# Antibody substitutions against a putative pterin-4-alpha-carbinolamine dehydratase

The site on this putative pterin-4-alpha-carbinolamine dehydratase from Actinomycetota poses a problem of mixed chemistry. Aromatic and aliphatic side chains lie among arginines and carboxylates, so an antibody has to cover nonpolar surface without stripping water from charges that then find no partner. All structures and binding effects described here were computed, and none were measured.

Target sequence: MADLIDGGRLAAWTAGRAWAQREGGLEREWTFPDFAAALEFVNAVGGLAEAQGHHPDIHLHDWNRVGLRLRTHSAGGITDHDLELAERVDELQDRPDGAG

Starting antibody Fv: VH: QVQLVESGGGVVQPGRSLRLSCAASGFTFRNYNMHWIRQSPGKGLEWVAIIMDVGAFKYYADSVKGRFTISRDNSKNTLYLQMNSLRAEDTAVYYCAKAGQTGYINTLVMDVWGQGTTVTVSS VL: DIQMTQSPSTLSTSVGDRVTITCRASQSISDELAWYQQKPGKAPKLLIYKASSLQSGVPSRFSGSGSGTEFTLTISSLQPDDFATYYCQQYYNGFTFGQGTKLEIK

Backbone model:
């Protein structure tokens, strides 16, 4: 069972990143040029989640916006599983995976 | 503070290629969507391409799709536009622009622009 | 494509006047509209985003309003520095600029 991240370590991790702490989770939102682009991103995140065995809340809303909320429900907060998934999403910036 | 500097413009013949660069500073480059926009007397301001902060995701105007490629190198804080098969109608001032952010949410609005680099395609 | 039509194309005004520039979208864009100011030989500068939100550092004499298909940019008391061309731009579906409104100060 993963443990909650120390608050100081979490603050250090979020510094300089676009992920924000909100109500016991990590959140980040994107706006895409259209619905098809947003759905493409949702599918890529889904692939990362399946490979890691750790799943975010994914909110495709307002047709072209995607919000991610990461937390570990069994721990009641943010764990290393959440940081690892967030980092893999950030890695999509530099190393595109194949089209799904 | 936030600064964007384009380079690589010039005069070229139709059918040739150019690569534009945009050097970024004053913000955490990898966290922001980036745009290319062009401006010409005939067409005014025209959006060209966006590359998302998630750099695998790139989108183009129909007028340049298949000919232009947007890319970014986050280790060098640099945005690129590879322009192939150039046409007379591609003649314009090309701007790079940083997309905005409200709170933790990236937006698509172009909140800071570079000063532009001129591309002239002689027919 | 969503077409953006601005009016007027050119407006001659005096310092101190209240100026209104309109922008019409060919279909609803909700509030996903930006206004830019461009001076000759310079890059555009963001003034307003999300129809009515003032960008940081922009004077409060600028304001925006509207939603759906009709939008306005208002300058409450025109200053000499406000001589420029103004563009609206939708970012709801793709990205489309209006043709511009040139504001001339007498």
């Amino acid at each position: 069972m993963a443990d909650l991240i120390d608050g100081g370590r979490l603050a250090a991790w979020t510094a300089g990143r676009a992920w924000a702490q909100r109500e016991g989770g990590l959140e980040r939102e994107w706006t895409f040029p259209d619905f098809a682009a947003a759905l493409e991103f949702v599918n890529a995140v889904g692939g990362l989640a399946e490979a890691q065995g750790h799943h975010p809340d994914i909110h495709l809303h307002d047709w072209n916006r995607v919000g991610l909320r990461l937390r570990t429900h069994s721990a009641g907060g943010i764990t290393d599983h959440d940081l690892e998934l967030a980092e893999r999403v950030d890695e999509l910036q530099d190393r595109p995976d194949g089209a799904g | 503070q936030v600064q964007l500097v384009e380079s690589g413009g010039g005069v070229v013949q139709p059918g040739r290629s150019l690569r534009l660069s945009c050097a970024a500073s004053g913000f955490t480059f990898r966290n922001y969507n980036m745009h290319w926009i062009r401006q010409s007397p005939g067409k005014g301001l025209e959006w060209v391409a966006i590359i998302m902060d998630v750099g695998a995701f790139k989108y183009y105007a129909d007028s340049v799709k298949g000919r232009f490629t947007i890319s970014r190198d986050n280790s060098k804080n640099t945005l690129y536009l590879q322009m192939n098969s150039l046409r007379a109608e591609d003649t314009a001032v090309y701007y790079c622009a940083k997309a905005g952010q409200t709170g933790y949410i990236n937006t698509l609005v172009m909140d800071v622009w570079g000063q532009g680099t001129t591309v002239t395609v002689s027919s | 494509d969503i077409q953006m039509t601005q009016s007027p194309s050119t407006l001659s005004t005096s310092v101190g006047d209240r100026v209104t520039i309109t922008c019409r979208a060919s279909q609803s864009i909700s509030d996903e509209l930006a206004w830019y100011q461009q001076k000759p030989g310079k890059a555009p500068k963001l003034l307003i985003y999300k129809a009515s939100s003032l960008q940081s550092g922009v004077p409060s004499r600028f304001s925006g309003s509207g939603s759906g298909t009709e939008f306005t940019l208002t300058i409450s008391s025109l200053q000499p520095d406000d001589f420029a061309t103004y563009y609206c731009q939708q970012y709801y579906n793709g990205f489309t600029f209006g043709q511009g409104t040139k504001l001339e100060i007498k």

Residues are numbered sequentially along each chain, not by an antibody convention. In the starting model, heavy-chain CDR-H2 lay against target W30, F32 and the helix bearing E40 and F41. CDR-H3 followed the target strand from E27 to T31, and light-chain CDR-L3 met target P33 and W63. Each variant was compared with the baseline, meaning the best design up to that point.

## Heavy-chain Y59S and Y104E

Heavy-chain Y59S with Y104E reduced predicted binding. In CDR-H2, Y59 had rested on target P33 and A37 and hydrogen-bonded to E40. In CDR-H3, Y104 had covered target A20, R22, E27 and R28, with a hydrogen bond to E27.

The variant could not be placed reliably, so its contacts were unknown. Serine was probably too short to replace tyrosine, while glutamate, though complementary to the arginines, risked repulsion from target E27.

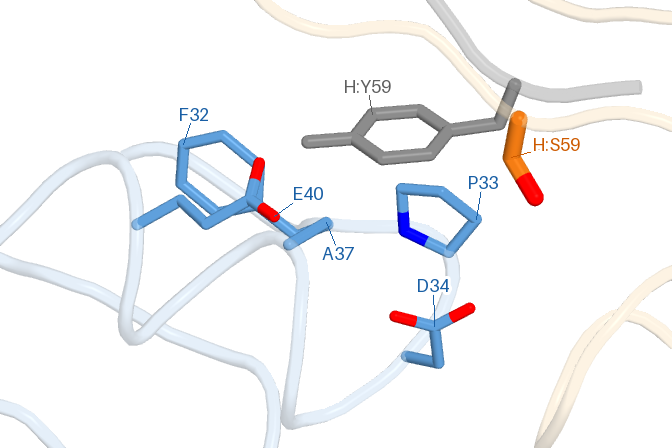
Heavy-chain Y59S near target P33, A37 and E40, with the old side chain in gray, the new in orange and target residues in blue. Each close-up shows one of several predicted models, with close polar atoms joined by dashes; the text follows the consensus of the predictions, so the two can differ.

## Heavy-chain V54K and Y104H

The variant carrying heavy-chain V54K and Y104H was a poorer predicted binder. V54 of CDR-H2 had nestled against target W30 and F41, an aromatic setting where burying lysine's charge would be costly. Histidine offered a smaller ring to the target patch around R22 and E27. With no dependable model of the complex, either explanation remained possible.

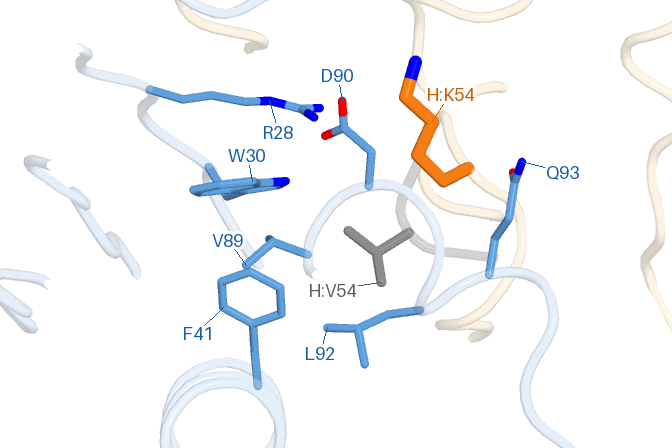
Heavy-chain V54K beside target W30, F41 and L92.

## Heavy-chain F57L and Y104F

The calculation disfavored heavy-chain F57L combined with Y104F. F57 of CDR-H2 had lain against target E40 and F41. Both substitutions were conservative, but leucine gave up a flat aromatic face, and phenylalanine lacked the hydroxyl that may have bonded to target E27. The new binding geometry was uncertain, and neither loss could be singled out.

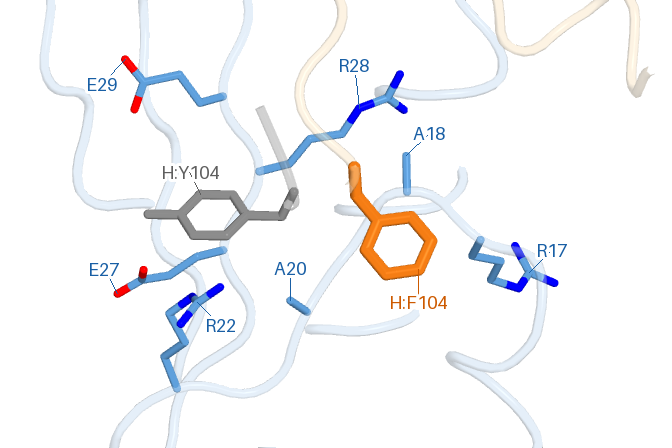
Heavy-chain Y104F among target A20, R22, E27 and R28.

## Heavy-chain R30N and F57E

Together, heavy-chain R30N and F57E were predicted to weaken binding. R30 of CDR-H1 had only grazed target G16, whereas F57 had sat firmly on the target helix. No trustworthy arrangement emerged, but replacing that ring with a carboxylate near target E40 plausibly traded nonpolar contact for repulsion.

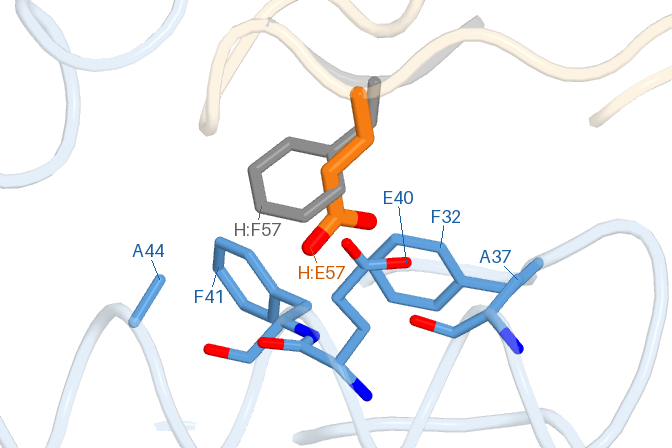
Heavy-chain F57E facing target E40, F41 and A44.

## Heavy-chain N33H and Y104L

With heavy-chain N33H and Y104L, predicted binding was reduced. N33 of CDR-H1 had made marginal contact with target T31, and the variant's own contacts could not be established. Histidine may have crowded that spot, or leucine may have been a poor match for the charged patch that tyrosine had covered.

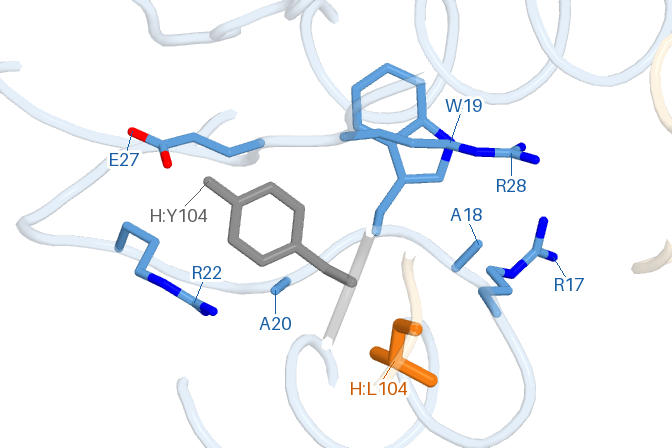
Heavy-chain Y104L with target A20, R22, E27 and R28.

## Heavy-chain I105L and light-chain G94D

Heavy-chain I105L plus light-chain G94D left predicted binding essentially unchanged. In CDR-H3, leucine did not keep isoleucine's contact with target E29. In CDR-L3, G94 had shared a backbone hydrogen bond with target P33, whereas aspartate lost it and sat near the like charge of target D34.

Heavy-chain Y104 also drew away from target A20 and R22, and heavy-chain N106 lost its bond to target T31. Heavy-chain T107 gained contact with that threonine, but this hardly explained why so much loss cost so little. The starting design remained the baseline.

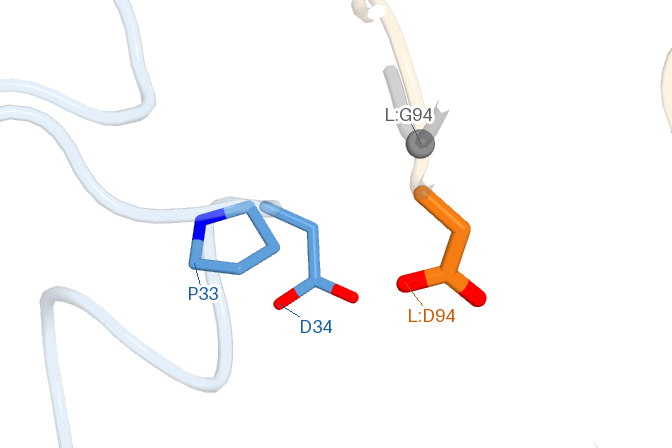
Light-chain G94D next to target P33 and D34.

## Heavy-chain F57Q and Y104E

Pairing heavy-chain F57Q with Y104E gave a poorer predicted binder. Flexible polar side chains replaced the rings that had covered the target helix at F41 and the strands around R22 and R28. Lost aromatic contact was a reasonable explanation, although the modelled complex was too uncertain to confirm it.

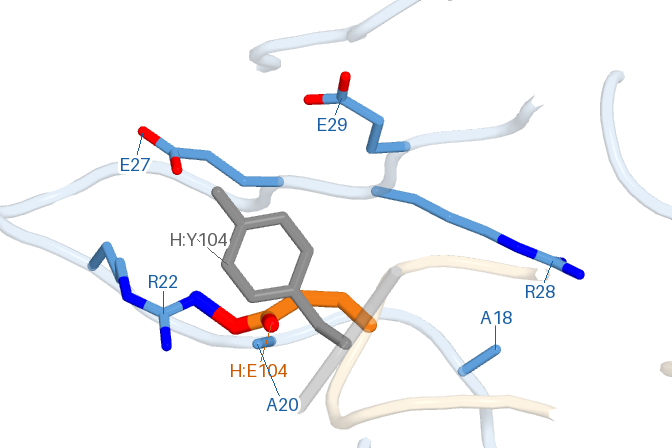
Heavy-chain Y104E near target R22, E27 and R28.

## Heavy-chain I105V and light-chain Y92H

Heavy-chain I105V with light-chain Y92H improved predicted binding. In CDR-L3, Y92 had only skimmed target P33, W63 and N64, while histidine settled against W63, perhaps because its smaller ring fitted the indole better. In CDR-H3, valine lacked isoleucine's steady contact with target E29.

Elsewhere, heavy-chain R30 gained a hydrogen bond to the target G16 backbone, and light-chain K50 no longer sat near the like charge of target R65, though heavy-chain N106 lost its bond to target T31. Credit could not be divided, and both substitutions entered the baseline.

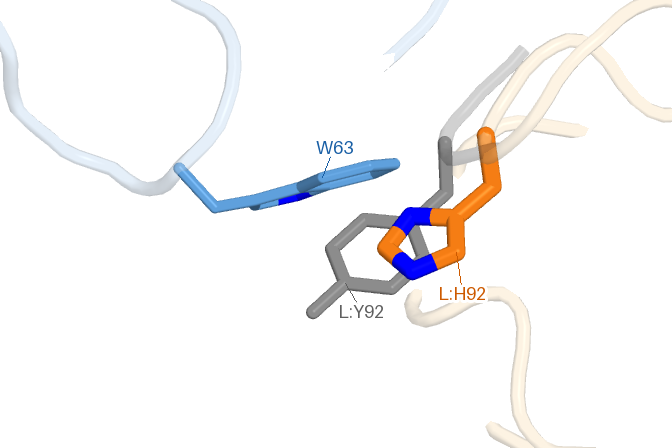
Light-chain Y92H beside target W63.

## Heavy-chain N31T and T107K

After heavy-chain N31T and T107K, predicted binding was about the same. In CDR-H1, N31 had hydrogen-bonded to the target G16 backbone, whereas threonine merely brushed target A18. In CDR-H3, lysine reached the target E29 backbone from a position that had lacked a steady partner. That new hydrogen bond may have offset the lost one, and the pair was not kept.

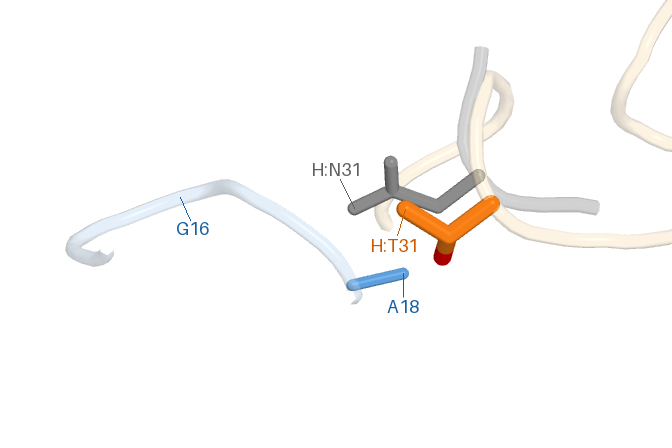
Heavy-chain N31T near target G16 and A18.

## Heavy-chain G103E and light-chain G94Y

Heavy-chain G103E and light-chain G94Y were together predicted to strengthen binding greatly. Tyrosine preserved glycine's backbone hydrogen bond with target P33 and added close contact with P33 and D34. Aromatic faces pair well with proline rings, and unlike the aspartate tried here earlier, tyrosine brought no negative charge toward target D34.

In CDR-H3, glutamate came just within reach of target R22, where glycine had made no lasting contact, and may have added electrostatic attraction. Heavy-chain N106 also recovered its bond to target T31. The tyrosine's role was more visible, but it was not tested alone. Both substitutions were carried forward.

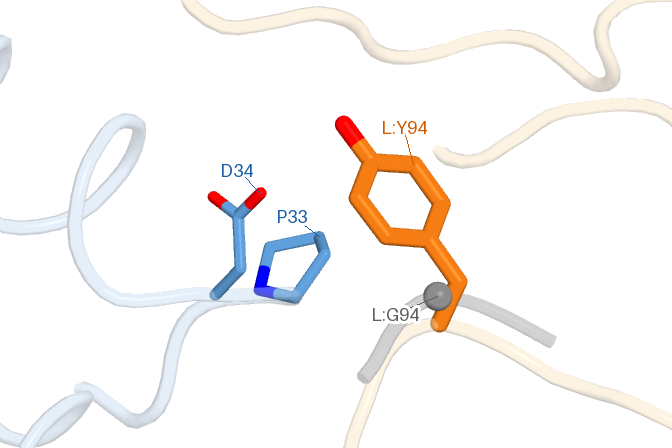
Light-chain G94Y with target P33 and D34.

## Heavy-chain G55R and L108K

Heavy-chain G55R with L108K was strongly disfavored by the calculation. The backbone of G55 in CDR-H2 had hydrogen-bonded to target L92 and Q93, and arginine kept only glancing contact there. Glycine adopts backbone angles that other residues resist, which this loop may have needed.

In CDR-H3, lysine retained leucine's contact with target T31, reached F32 and bonded to its backbone, possibly at the price of partly burying a charge. Heavy-chain Y104 also lost contact with target A20 and R22. The baseline stood.

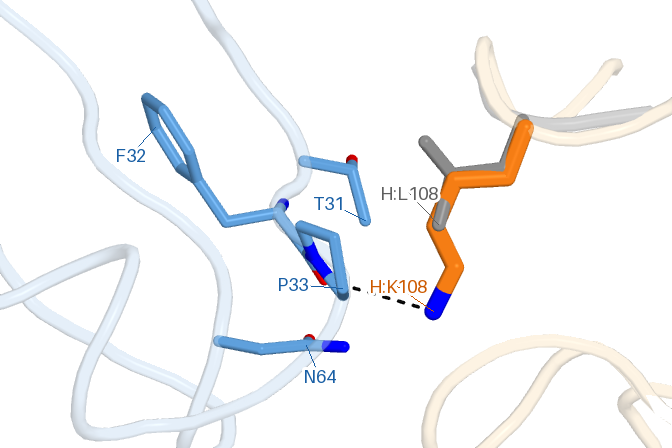
Heavy-chain L108K alongside target T31, F32 and P33.

## Heavy-chain F57Y and L108V

The combination of heavy-chain F57Y and L108V made a much poorer predicted binder. In the baseline, F57 touched target E40, F41, A44 and L92, but tyrosine lost A44 and L92, suggesting that its hydroxyl did not suit that nonpolar recess. Valine kept leucine's contact with target T31 and added F32, so it showed no obvious defect, though it could not be cleared.

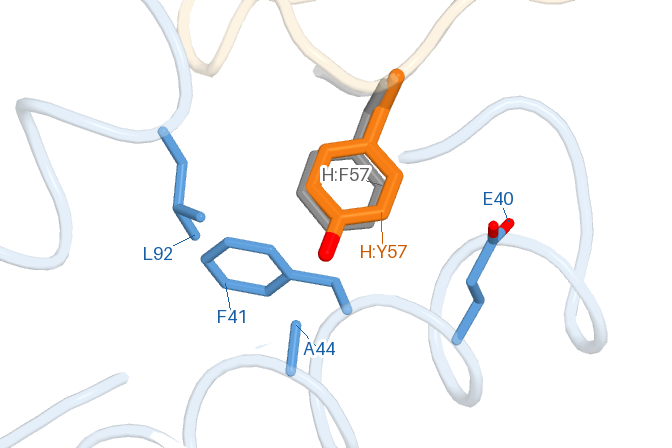
Heavy-chain F57Y among target E40, F41, A44 and L92.

## Heavy-chain N31S and light-chain Y94G

Heavy-chain N31S and the light-chain reversion Y94G sharply reduced predicted binding. Serine lost asparagine's hydrogen bond to target G16 and its close fit against R17 and A18. Glycine retained only faint contact with target P33, and heavy-chain Y104 loosened from target R22, E27 and R28. The result was consistent with an important role for light-chain Y94, although the serine may have shared responsibility.

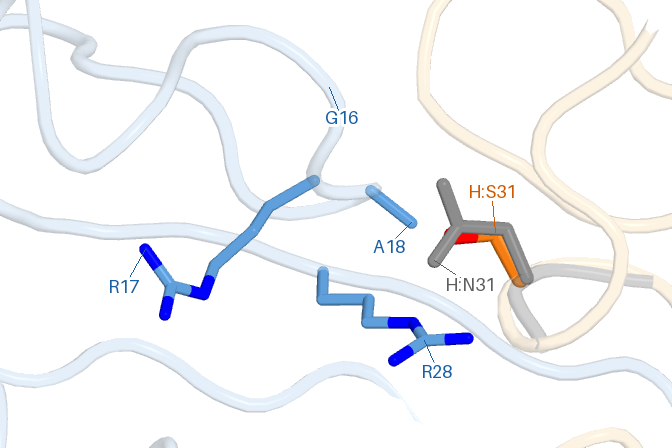
Heavy-chain N31S near target G16, R17 and A18.

## Heavy-chain A56G and F57Y

Introducing heavy-chain A56G with F57Y was predicted to weaken binding substantially. Glycine kept the CDR-H2 backbone bond to target L92 but, lacking alanine's methyl group, lost the snug contact with L92 and Q93. Tyrosine held only target E40, giving up F41, A44 and L92. Heavy-chain V54 gained contact with target W30 and F32, apparently too little to compensate. Both variants containing F57Y thus cast suspicion on the hydroxyl without isolating it.

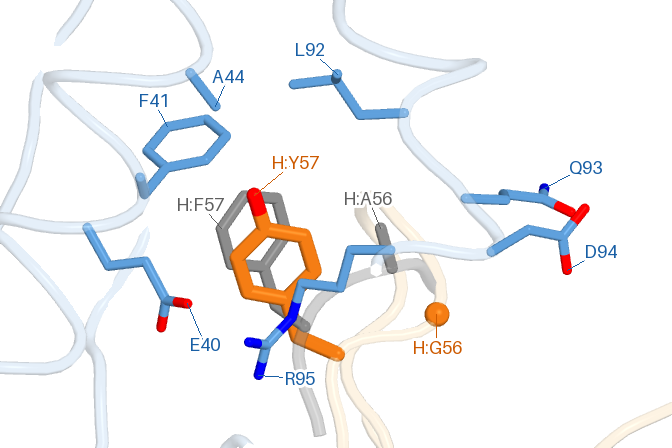
Heavy-chain A56G and F57Y with target E40, F41, A44, L92 and Q93.

## Heavy-chain N31T and G100R

The variant with heavy-chain N31T and G100R was favored by the calculation. Threonine stayed against target R17 but lost asparagine's bond to G16 and contact with A18. Neither glycine nor arginine at CDR-H3 position 100 engaged the target steadily, and heavy-chain Y104 lost its close fit against target E29. The contacts therefore did not explain the gain. Both substitutions joined the baseline.

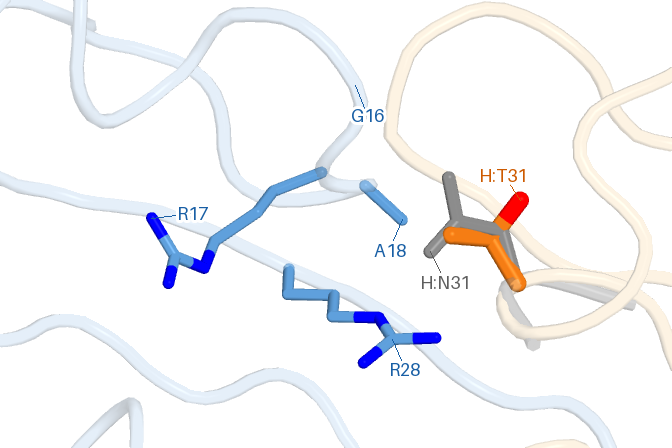
Heavy-chain N31T beside target G16, R17 and A18.

## The resulting design

The best design carried heavy-chain N31T, G100R, G103E and I105V with light-chain Y92H and G94Y. It was a far better predicted binder than the start, and its interface was modelled with confidence.

Final antibody Fv: VH: QVQLVESGGGVVQPGRSLRLSCAASGFTFRTYNMHWIRQSPGKGLEWVAIIMDVGAFKYYADSVKGRFTISRDNSKNTLYLQMNSLRAEDTAVYYCAKARQTEYVNTLVMDVWGQGTTVTVSS VL: DIQMTQSPSTLSTSVGDRVTITCRASQSISDELAWYQQKPGKAPKLLIYKASSLQSGVPSRFSGSGSGTEFTLTISSLQPDDFATYYCQQYHNYFTFGQGTKLEIK

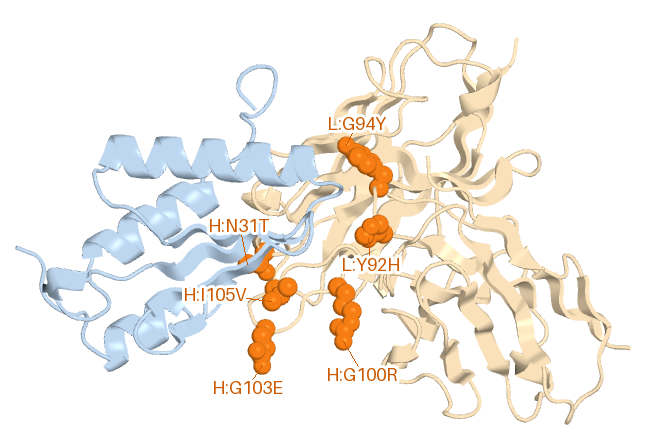
The whole final complex, with the target in pale blue, the antibody in pale orange and side chains that differ from the start as orange spheres.

## What this target wants from a binder

The predictions favored aromatic side chains spread across the site: heavy-chain F57 against target F41, A44 and L92, heavy-chain Y59 by target P33 and E40, and heavy-chain Y104 over target R22, E27 and R28. Every variant that replaced one of these fared worse, even when the change was conservative. In the light chain, the favored designs placed histidine at 92 against target W63 and tyrosine at 94 against target P33 and D34.

Backbone hydrogen bonds accompanied these rings. Small heavy-chain G55 and A56 paired with target L92, while heavy-chain Y104 and N106 bonded along the target strand at E29 and T31. Complementary charges completed the model, with salt bridges from heavy-chain D53 to target R28, heavy-chain K58 to target D94, and light-chain E32 to target R65. Heavy-chain positions 31 and 105 were more permissive, accepting threonine and valine respectively.

The calculations argued against polar groups at heavy-chain 57, bulk at 55, loss of the methyl group at 56, and lysine in place of the nonpolar side chains at 54 and 108. Because substitutions always came in pairs, each of these single-position preferences remains an inference.